**Engineer:** How does a binder grip a site where polar and charged side chains, comfortable in water, mingle with hydrophobic ones across helices and loops? The target is an HTH cro/C1-type domain-containing protein from the Terrabacteria group, and the binder is a nanobody.

Target: MSKVYLKKLGKNIRNARINNGLSQEKLAELIGKTRNYVGMVERAELNVSVKSLFDFAKVLNVEPKEFFEF

Starting nanobody: QVQLQESGGGVVGPGGSLRLACAFSGRDAGSYNMAWFRQTPGEERDFVAAIRSTDGLISYGDFVEGRFTITRDNAKNTVNLQMNFLKPEDTADYYCAALRLLRIKNQYRYWGQGTQVTVSS

Folding the sequences together gives this model.
């Protein structure tokens, strides 16, 4: 159940990154993480923290709540 | 709303160079992030390179490894991809894309028809 929602969340982050014109490596640099971390978040291979979601939203110029609009 | 046309693909030997060009036009075309993707049959499109419109920030996919350079010329409405040190693994259809994020529910991706790059051994 929660994995389904984590996958939807990761997809929203991935699509927002792509449409911002950013590679995973560049997005990771902007939030102070590794490329592998961004990849794992996008693929729902880890339970992303709320703090990281705020960092993603800031860099990707979206409101944090938008990541949860499935 | 945005029209894209790629050119410059072809056949080249390993270690060779090619320069891809994308002519773009349409309403508010300057506000779009411009990107190159590539695709081999049966696979998803891979991110190659992009220039973000708001600040000119440039991104490259991991496999580029410093071999490609993306540039954008707003006066000519083109985005180019200089590809050097080409490898057989770079063989793919290359697509120009115009990308925009207003909100997560307002995302726009426009694609060209693609140009084939073949690196033959």
């Amino acid at each position: 159940m929660s994995k389904v929602y984590l996958k939807k969340l990761g997809k929203n982050i991935r699509n927002a990154r792509i449409n911002n014109g950013l590679s995973q490596e560049k997005l990771a640099e902007l939030i102070g993480k590794t490329r592998n971390y961004v990849g794992m978040v996008e693929r729902a291979e880890l339970n992303v923290s709320v703090k990281s979601l705020f960092d993603f939203a800031k860099v990707l110029n979206v409101e944090p709540k938008e990541f949860f609009e499935f | 709303q945005v029209q894209l046309q790629e050119s410059g693909g072809g056949v080249v030997g390993p270690g060779g160079s090619l320069r891809l060009a994308c002519a773009f036009s349409g309403r508010d075309a300057g506000s779009y992030n411009m990107a190159w993707f590539r695709q081999t049959p049966g696979e998803e499109r891979d991110f190659v390179a992009a220039i973000r419109s708001t600040d000119g920030l440039i991104s490259y996919g991991d496999f580029v490894e410093g071999r490609f350079t993306i540039t954008r010329d707003n006066a000519k409405n083109t985005v180019n991809l200089q590809m050097n040190f080409l490898k057989p693994e770079d063989t793919a259809d290359y697509y120009c894309a115009a990308l925009r994020l207003l909100r997560i529910k307002n995302q726009y991706r426009y694609w060209g028809q693609g140009t084939q790059v073949t690196v033959s051994s």

**Analyst:** Every structure and binding outcome here is computed, not measured. Numbering is sequential along each chain. Substituted residues are always the binder's, and their contact partners the target's. Each round builds on the baseline, the best design so far.

**Engineer:** Characterise lysine in place of Arg52 with threonine in place of Ser59, both in CDR2.

**Analyst:** Arg52 grazes Asn20, Leu22 and Val59; Ser59 hydrogen-bonds to the backbone of Gly21 and Ser23. Predicted binding is greatly impaired. No reliable pose emerges, and neither substitution can be singled out.

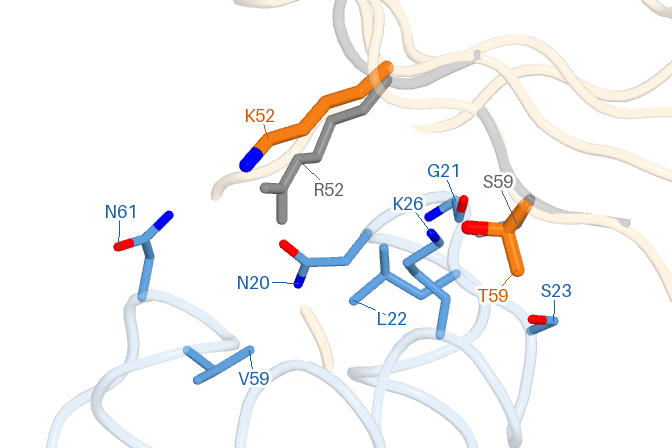
Lys52 and Thr59 overlaid on the earlier pose near target Asn20 to Ser23, with old side chains gray, new ones orange and target residues blue. Only one of the repeated predictions is pictured each time, with dashes for its possible hydrogen bonds; the text counts only contacts that most of the models share.

**Engineer:** What if I introduce glutamine in place of Tyr108, in CDR3?

**Analyst:** Tyr108 hydrogen-bonds to Asn19 through its own backbone. Predicted binding increases, making this the baseline. Glutamine keeps the same bond, so the contacts leave the gain unexplained.

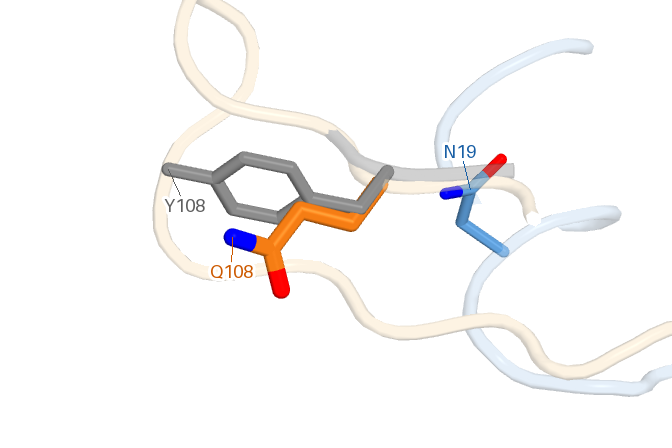
Glutamine in place of Tyr108, beside target Asn19.

**Engineer:** How would CDR3 fare with phenylalanine in place of Leu101 and serine in place of Arg103?

**Analyst:** Leu101 rests against Ala16, Asn19 and Val62, while Arg103 forms a salt bridge with Glu69. The pair is likely better, and both join the baseline. Phe101 additionally reaches Asn20; Ser103 loses the bridge and only brushes Glu66. The ring may cover this patch more fully, but the two effects are not separated.

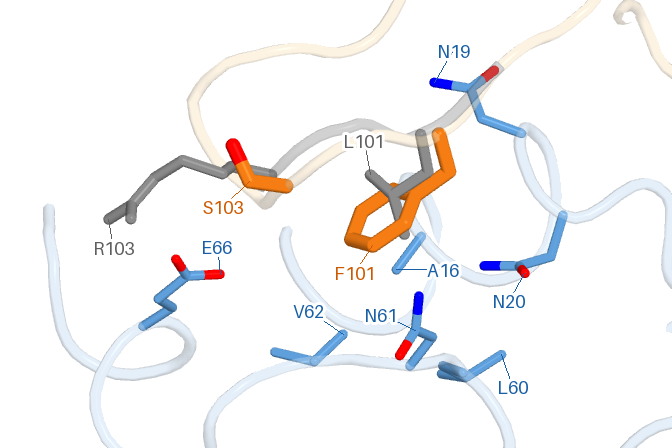
Phe101 and Ser103 substitutions near target Ala16, Asn19, Val62 and Glu66.

**Engineer:** What happens with tyrosine in place of Ser59 and histidine in place of Gln108?

**Analyst:** Ser59 nestles against Leu22 and Ser23, and Gln108 now just skims Asn19. Binding likely goes down steeply, with no dependable pose. Tyrosine may be too bulky for that loop, though histidine could contribute.

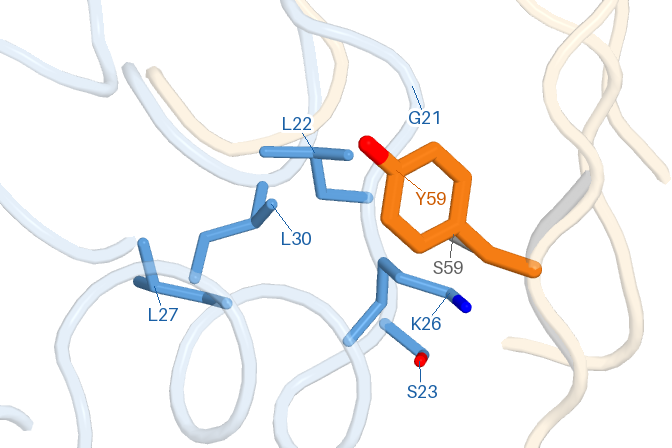
Tyrosine in place of Ser59, overlaid on the earlier pose near target Gly21 to Ser23.

**Engineer:** Characterise leucine in place of Ile104, in CDR3.

**Analyst:** Ile104 contacts Asn12, Val62, Glu66 and Phe67, and its backbone bonds to Glu66. Predicted binding is essentially unchanged, so isoleucine stays. Leucine reproduces every contact, suggesting either hydrophobic shape fits.

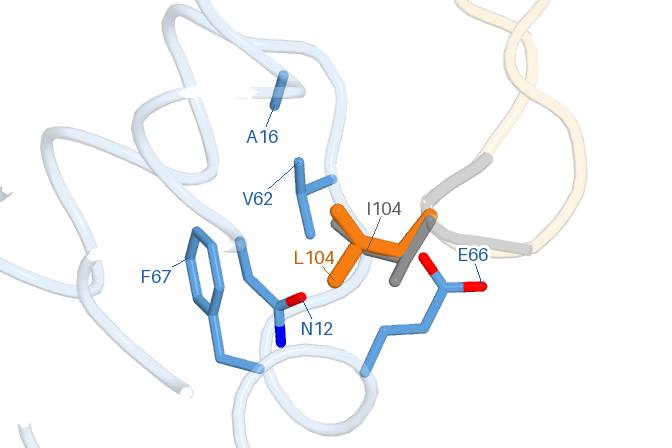
Leucine in place of Ile104, near target Val62, Glu66 and Phe67.

**Engineer:** Suppose I introduce valine in place of Asn33, in CDR1, and isoleucine in place of Arg100, in CDR3.

**Analyst:** Asn33 bonds to the Asn19 backbone and touches Gly21; Arg100 hardly reaches Asn19. Predicted binding decreases sharply. Val33 loses its hydrogen bond, as does binder Gln107, although the backbones of Ile100 and binder Gln108 gain bonds to Asn19. Disturbed polar pairing may be responsible, but neither substitution is isolated.

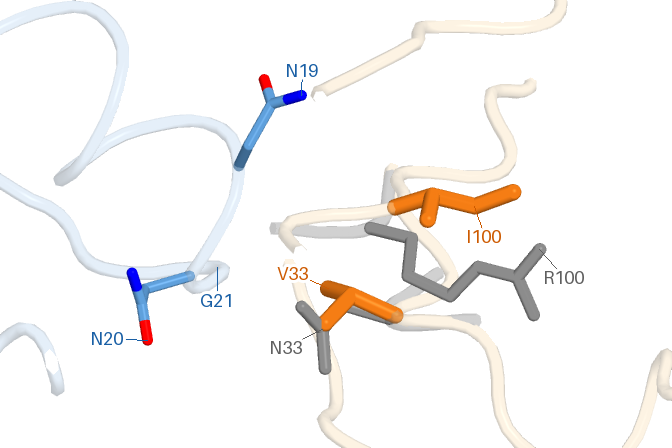
Val33 and Ile100 substitutions near target Asn19 to Gly21.

**Engineer:** How would leucine in place of Asn33 fare with histidine in place of Leu99, in CDR3?

**Analyst:** Asn33 holds the Asn19 backbone, and Leu99 lies against Ile18 and Asn19. This is likely far worse than the baseline. No convincing pose results; histidine may suit hydrophobic Ile18 poorly, though either change could be responsible.

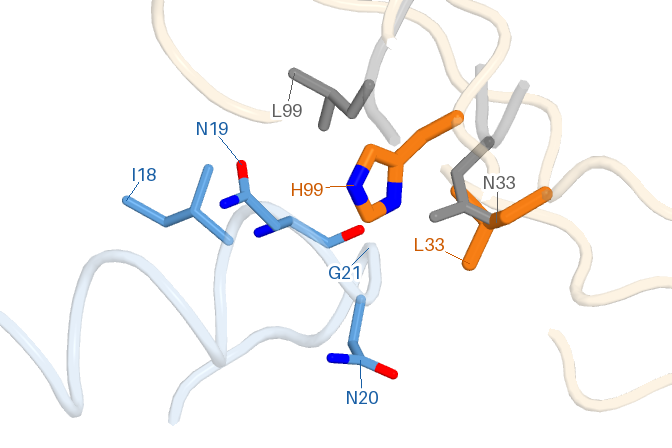
Leu33 and His99 substitutions near target Ile18 to Gly21.

**Engineer:** What happens with phenylalanine in place of Leu99, alone?

**Analyst:** That alters the same contact with Ile18 and Asn19. Binding likely goes far down, and the pose is uncertain. Hydrophobicity alone seems insufficient, perhaps because a rigid ring cannot fit where leucine does.

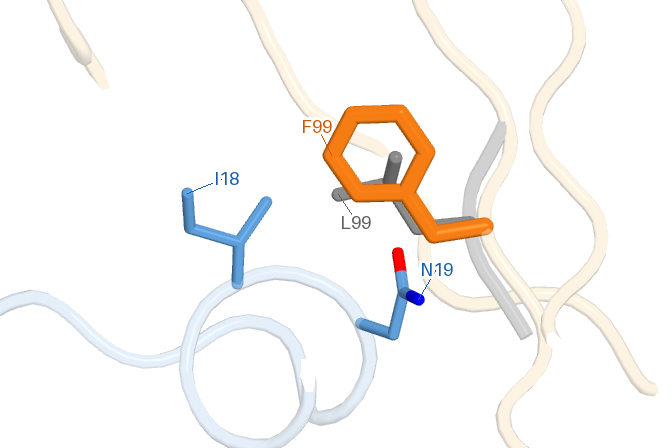
Phenylalanine in place of Leu99, beside target Ile18 and Asn19.

**Engineer:** Characterise glycine in place of Gln107, in CDR3.

**Analyst:** Gln107 touches Asn15 and hydrogen-bonds to Asn19. Modelled binding is about the same, and the baseline stands. Glycine scarcely meets Asn19, but a new backbone-to-backbone bond between binder Phe101 and Asn19 may compensate.

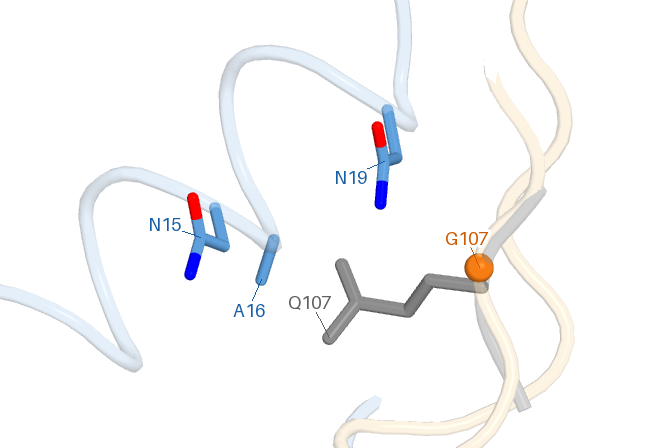
Glycine in place of Gln107, near target Asn15 and Asn19.

**Engineer:** What if I introduce valine in place of Phe101?

**Analyst:** The ring covers Ala16, Asn19, Asn20 and Val62. Predicted binding stays put, and phenylalanine remains. Valine reaches only the first two, while binder Asn33 and Arg52 pick up Asn20, possibly offsetting the loss.

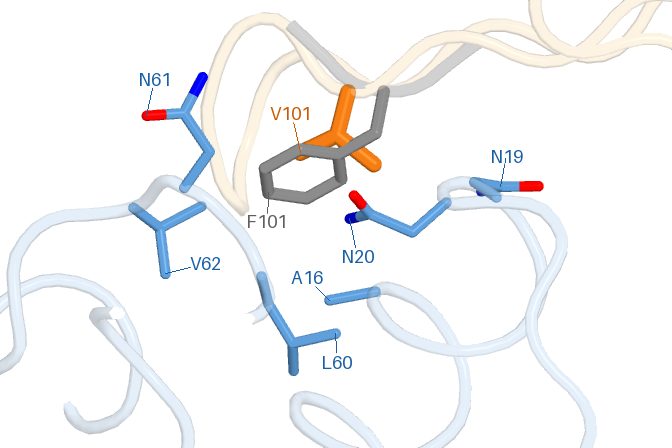
Valine in place of Phe101, near target Ala16, Asn19 and Val62.

**Engineer:** Were the binder to carry glutamine in place of Leu99, how would it fare?

**Analyst:** Leucine sits on Ile18 and Asn19. The variant is likely far worse, with no trustworthy pose. Taken with the phenylalanine result, this suggests the position needs both nonpolar character and a leucine-like shape.

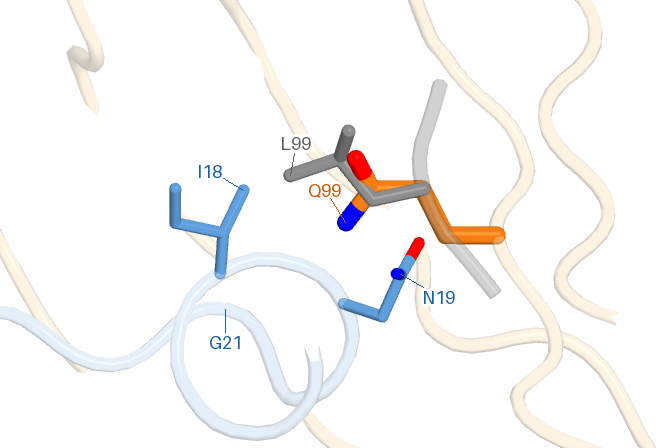
Glutamine in place of Leu99, near target Ile18 and Asn19.

**Engineer:** What happens with histidine in place of Asn33?

**Analyst:** Asn33 bonds to the Asn19 backbone beside Gly21. Binding likely holds steady, and asparagine stays. Histidine leans on Asn20 and Gly21 without that bond, while binder Phe101 gains a backbone bond to Asn19. The original bond therefore appears replaceable.

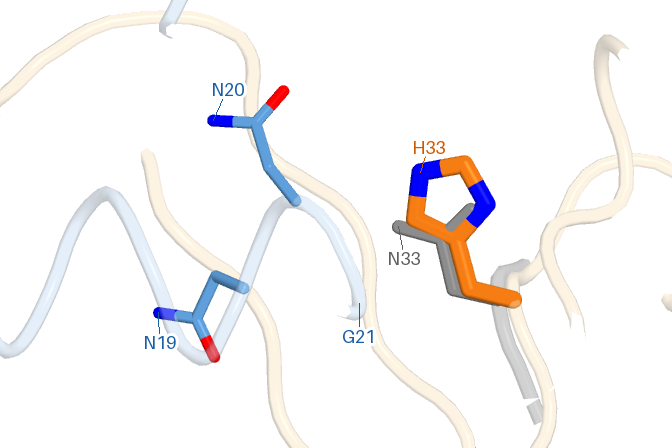
Histidine in place of Asn33, near target Asn19 to Gly21.

**Engineer:** Characterise glycine in place of Ala50, in CDR2.

**Analyst:** Ala50 meets Gly21. Computed binding is roughly unchanged, so alanine is kept. Glycine nearly loses that contact, but binder Asn33 and Arg52 engage Asn20, which may make up for the missing methyl group.

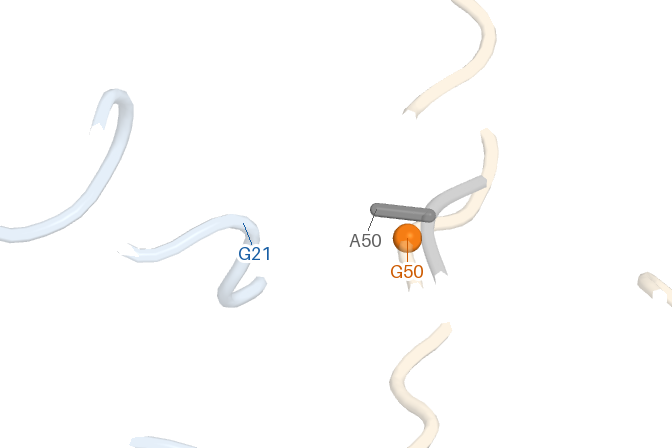
Glycine in place of Ala50, beside target Gly21.

**Engineer:** Suppose I introduce arginine in place of Ser59.

**Analyst:** Serine bonds to the backbone at Gly21 and Ser23. Predicted binding decreases greatly, leaving no reliable pose. A long, charged side chain probably cannot reproduce the small hydroxyl's close approach.

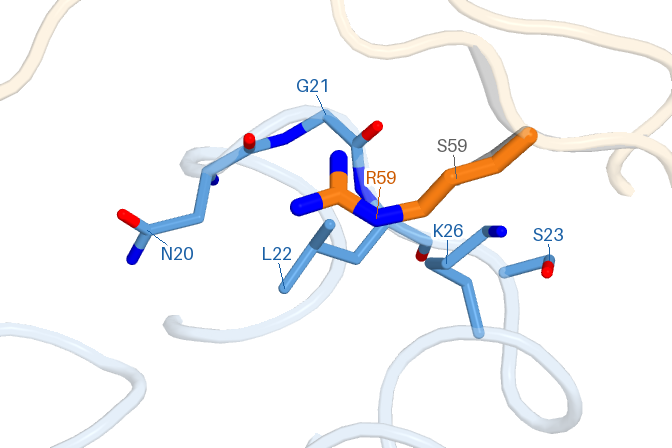
Arginine in place of Ser59, overlaid on the earlier pose near target Gly21 to Ser23.

**Engineer:** How would threonine in place of Leu57 fare, in CDR2?

**Analyst:** Leu57 lies against Lys26. Threonine is likely worse than the baseline. It still touches Lys26, but binder Tyr60 loses its backbone bond to Ser23, and binder Asp62 nears the like-charged Glu25. The shorter side chain may let this edge settle less favorably.

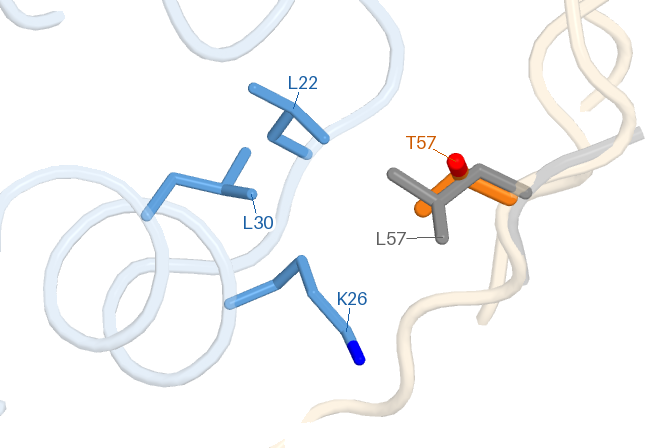
Threonine in place of Leu57, near target Leu22, Lys26 and Leu30.

**Engineer:** What happens with glutamate in place of Arg109, in CDR3?

**Analyst:** Arg109 hydrogen-bonds to Asn15 and Asn19 and touches Ile18. Binding likely stays put, and arginine remains. Glutamate keeps only the Asn19 interactions, while binder Phe101 gains a backbone bond there. These partners are neutral, which may explain why either charge serves.

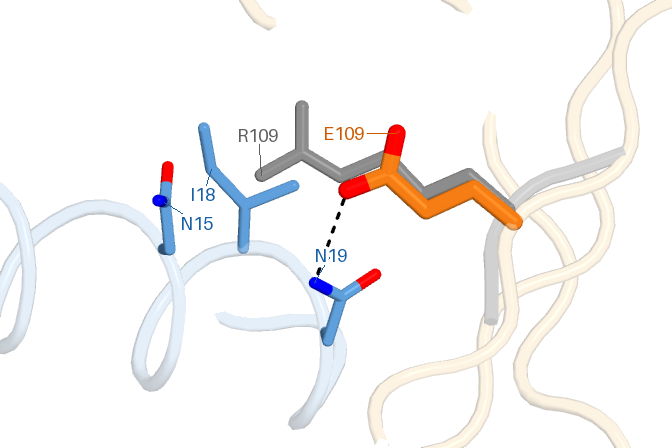
Glutamate in place of Arg109, near target Asn15, Ile18 and Asn19.

**Engineer:** Characterise phenylalanine in place of Ser59 with arginine in place of CDR3's Lys105.

**Analyst:** Ser59 bonds to Gly21 and Ser23; Lys105 only grazes Glu69. Predicted binding is severely impaired, and no clear pose emerges. Exchanging a hydroxyl for a bulky ring is the likelier cause, although Arg105 is untested alone.

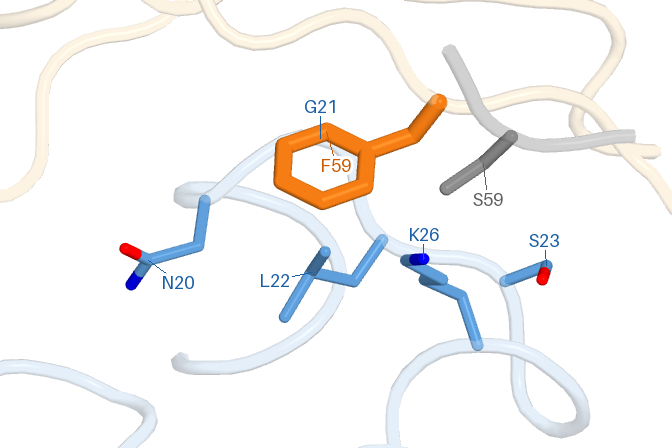
Phenylalanine in place of Ser59, near target Gly21 to Ser23.

**Engineer:** What if I introduce leucine in place of Gln107?

**Analyst:** Glutamine contacts Asn15 and bonds to Asn19. Predicted binding increases, and leucine joins the baseline. It rests against both asparagines, while the backbones of binder Arg100 and Gln108 regain bonds to Asn19. Nonpolar packing may leave that amide free to pair with the loop's backbone.

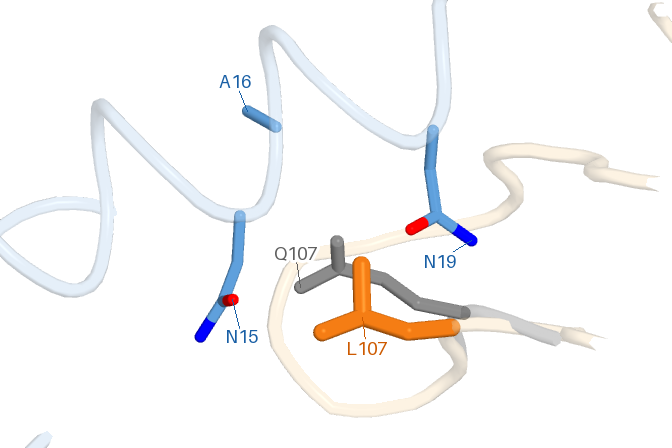
Leucine in place of Gln107, near target Asn15, Ala16 and Asn19.

**Engineer:** Which design is best overall?

**Analyst:** The one carrying Phe101, Ser103, Leu107 and Gln108. It is predicted to bind far better than the start, with a confidently modelled interface.

Its sequence: QVQLQESGGGVVGPGGSLRLACAFSGRDAGSYNMAWFRQTPGEERDFVAAIRSTDGLISYGDFVEGRFTITRDNAKNTVNLQMNFLKPEDTADYYCAALRFLSIKNLQRYWGQGTQVTVSS

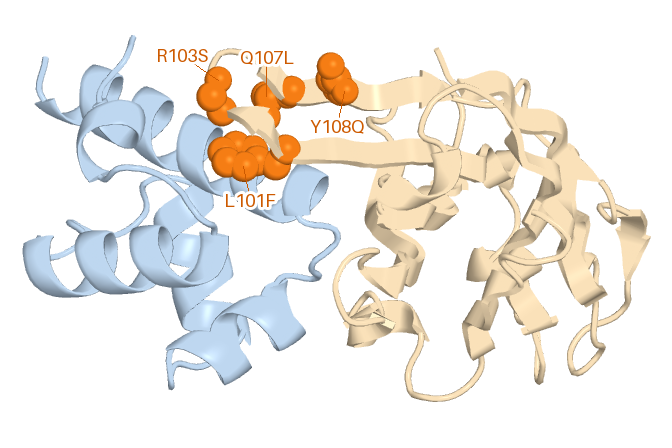
The final complex, with the target pale blue, the binder pale orange and substituted side chains as orange spheres.

**Engineer:** What does this target want from a binder?

**Analyst:** The predictions favor surrounding target Asn19 with backbone hydrogen bonds and nonpolar side chains, notably binder Leu99 and Leu107. The target's Gly21 to Ser23 loop favors a small, hydrogen-bonding serine at binder position 59, alongside framework Phe47. Leucine is preferred to threonine at binder 57, isoleucine or leucine suits 104, and phenylalanine or valine suits 101. Binder positions 33, 50 and 109 show some latitude.

The predictions argue against aromatic or polar replacements for Leu99 and against bulk at Ser59: every variant altering either is expected to bind far worse.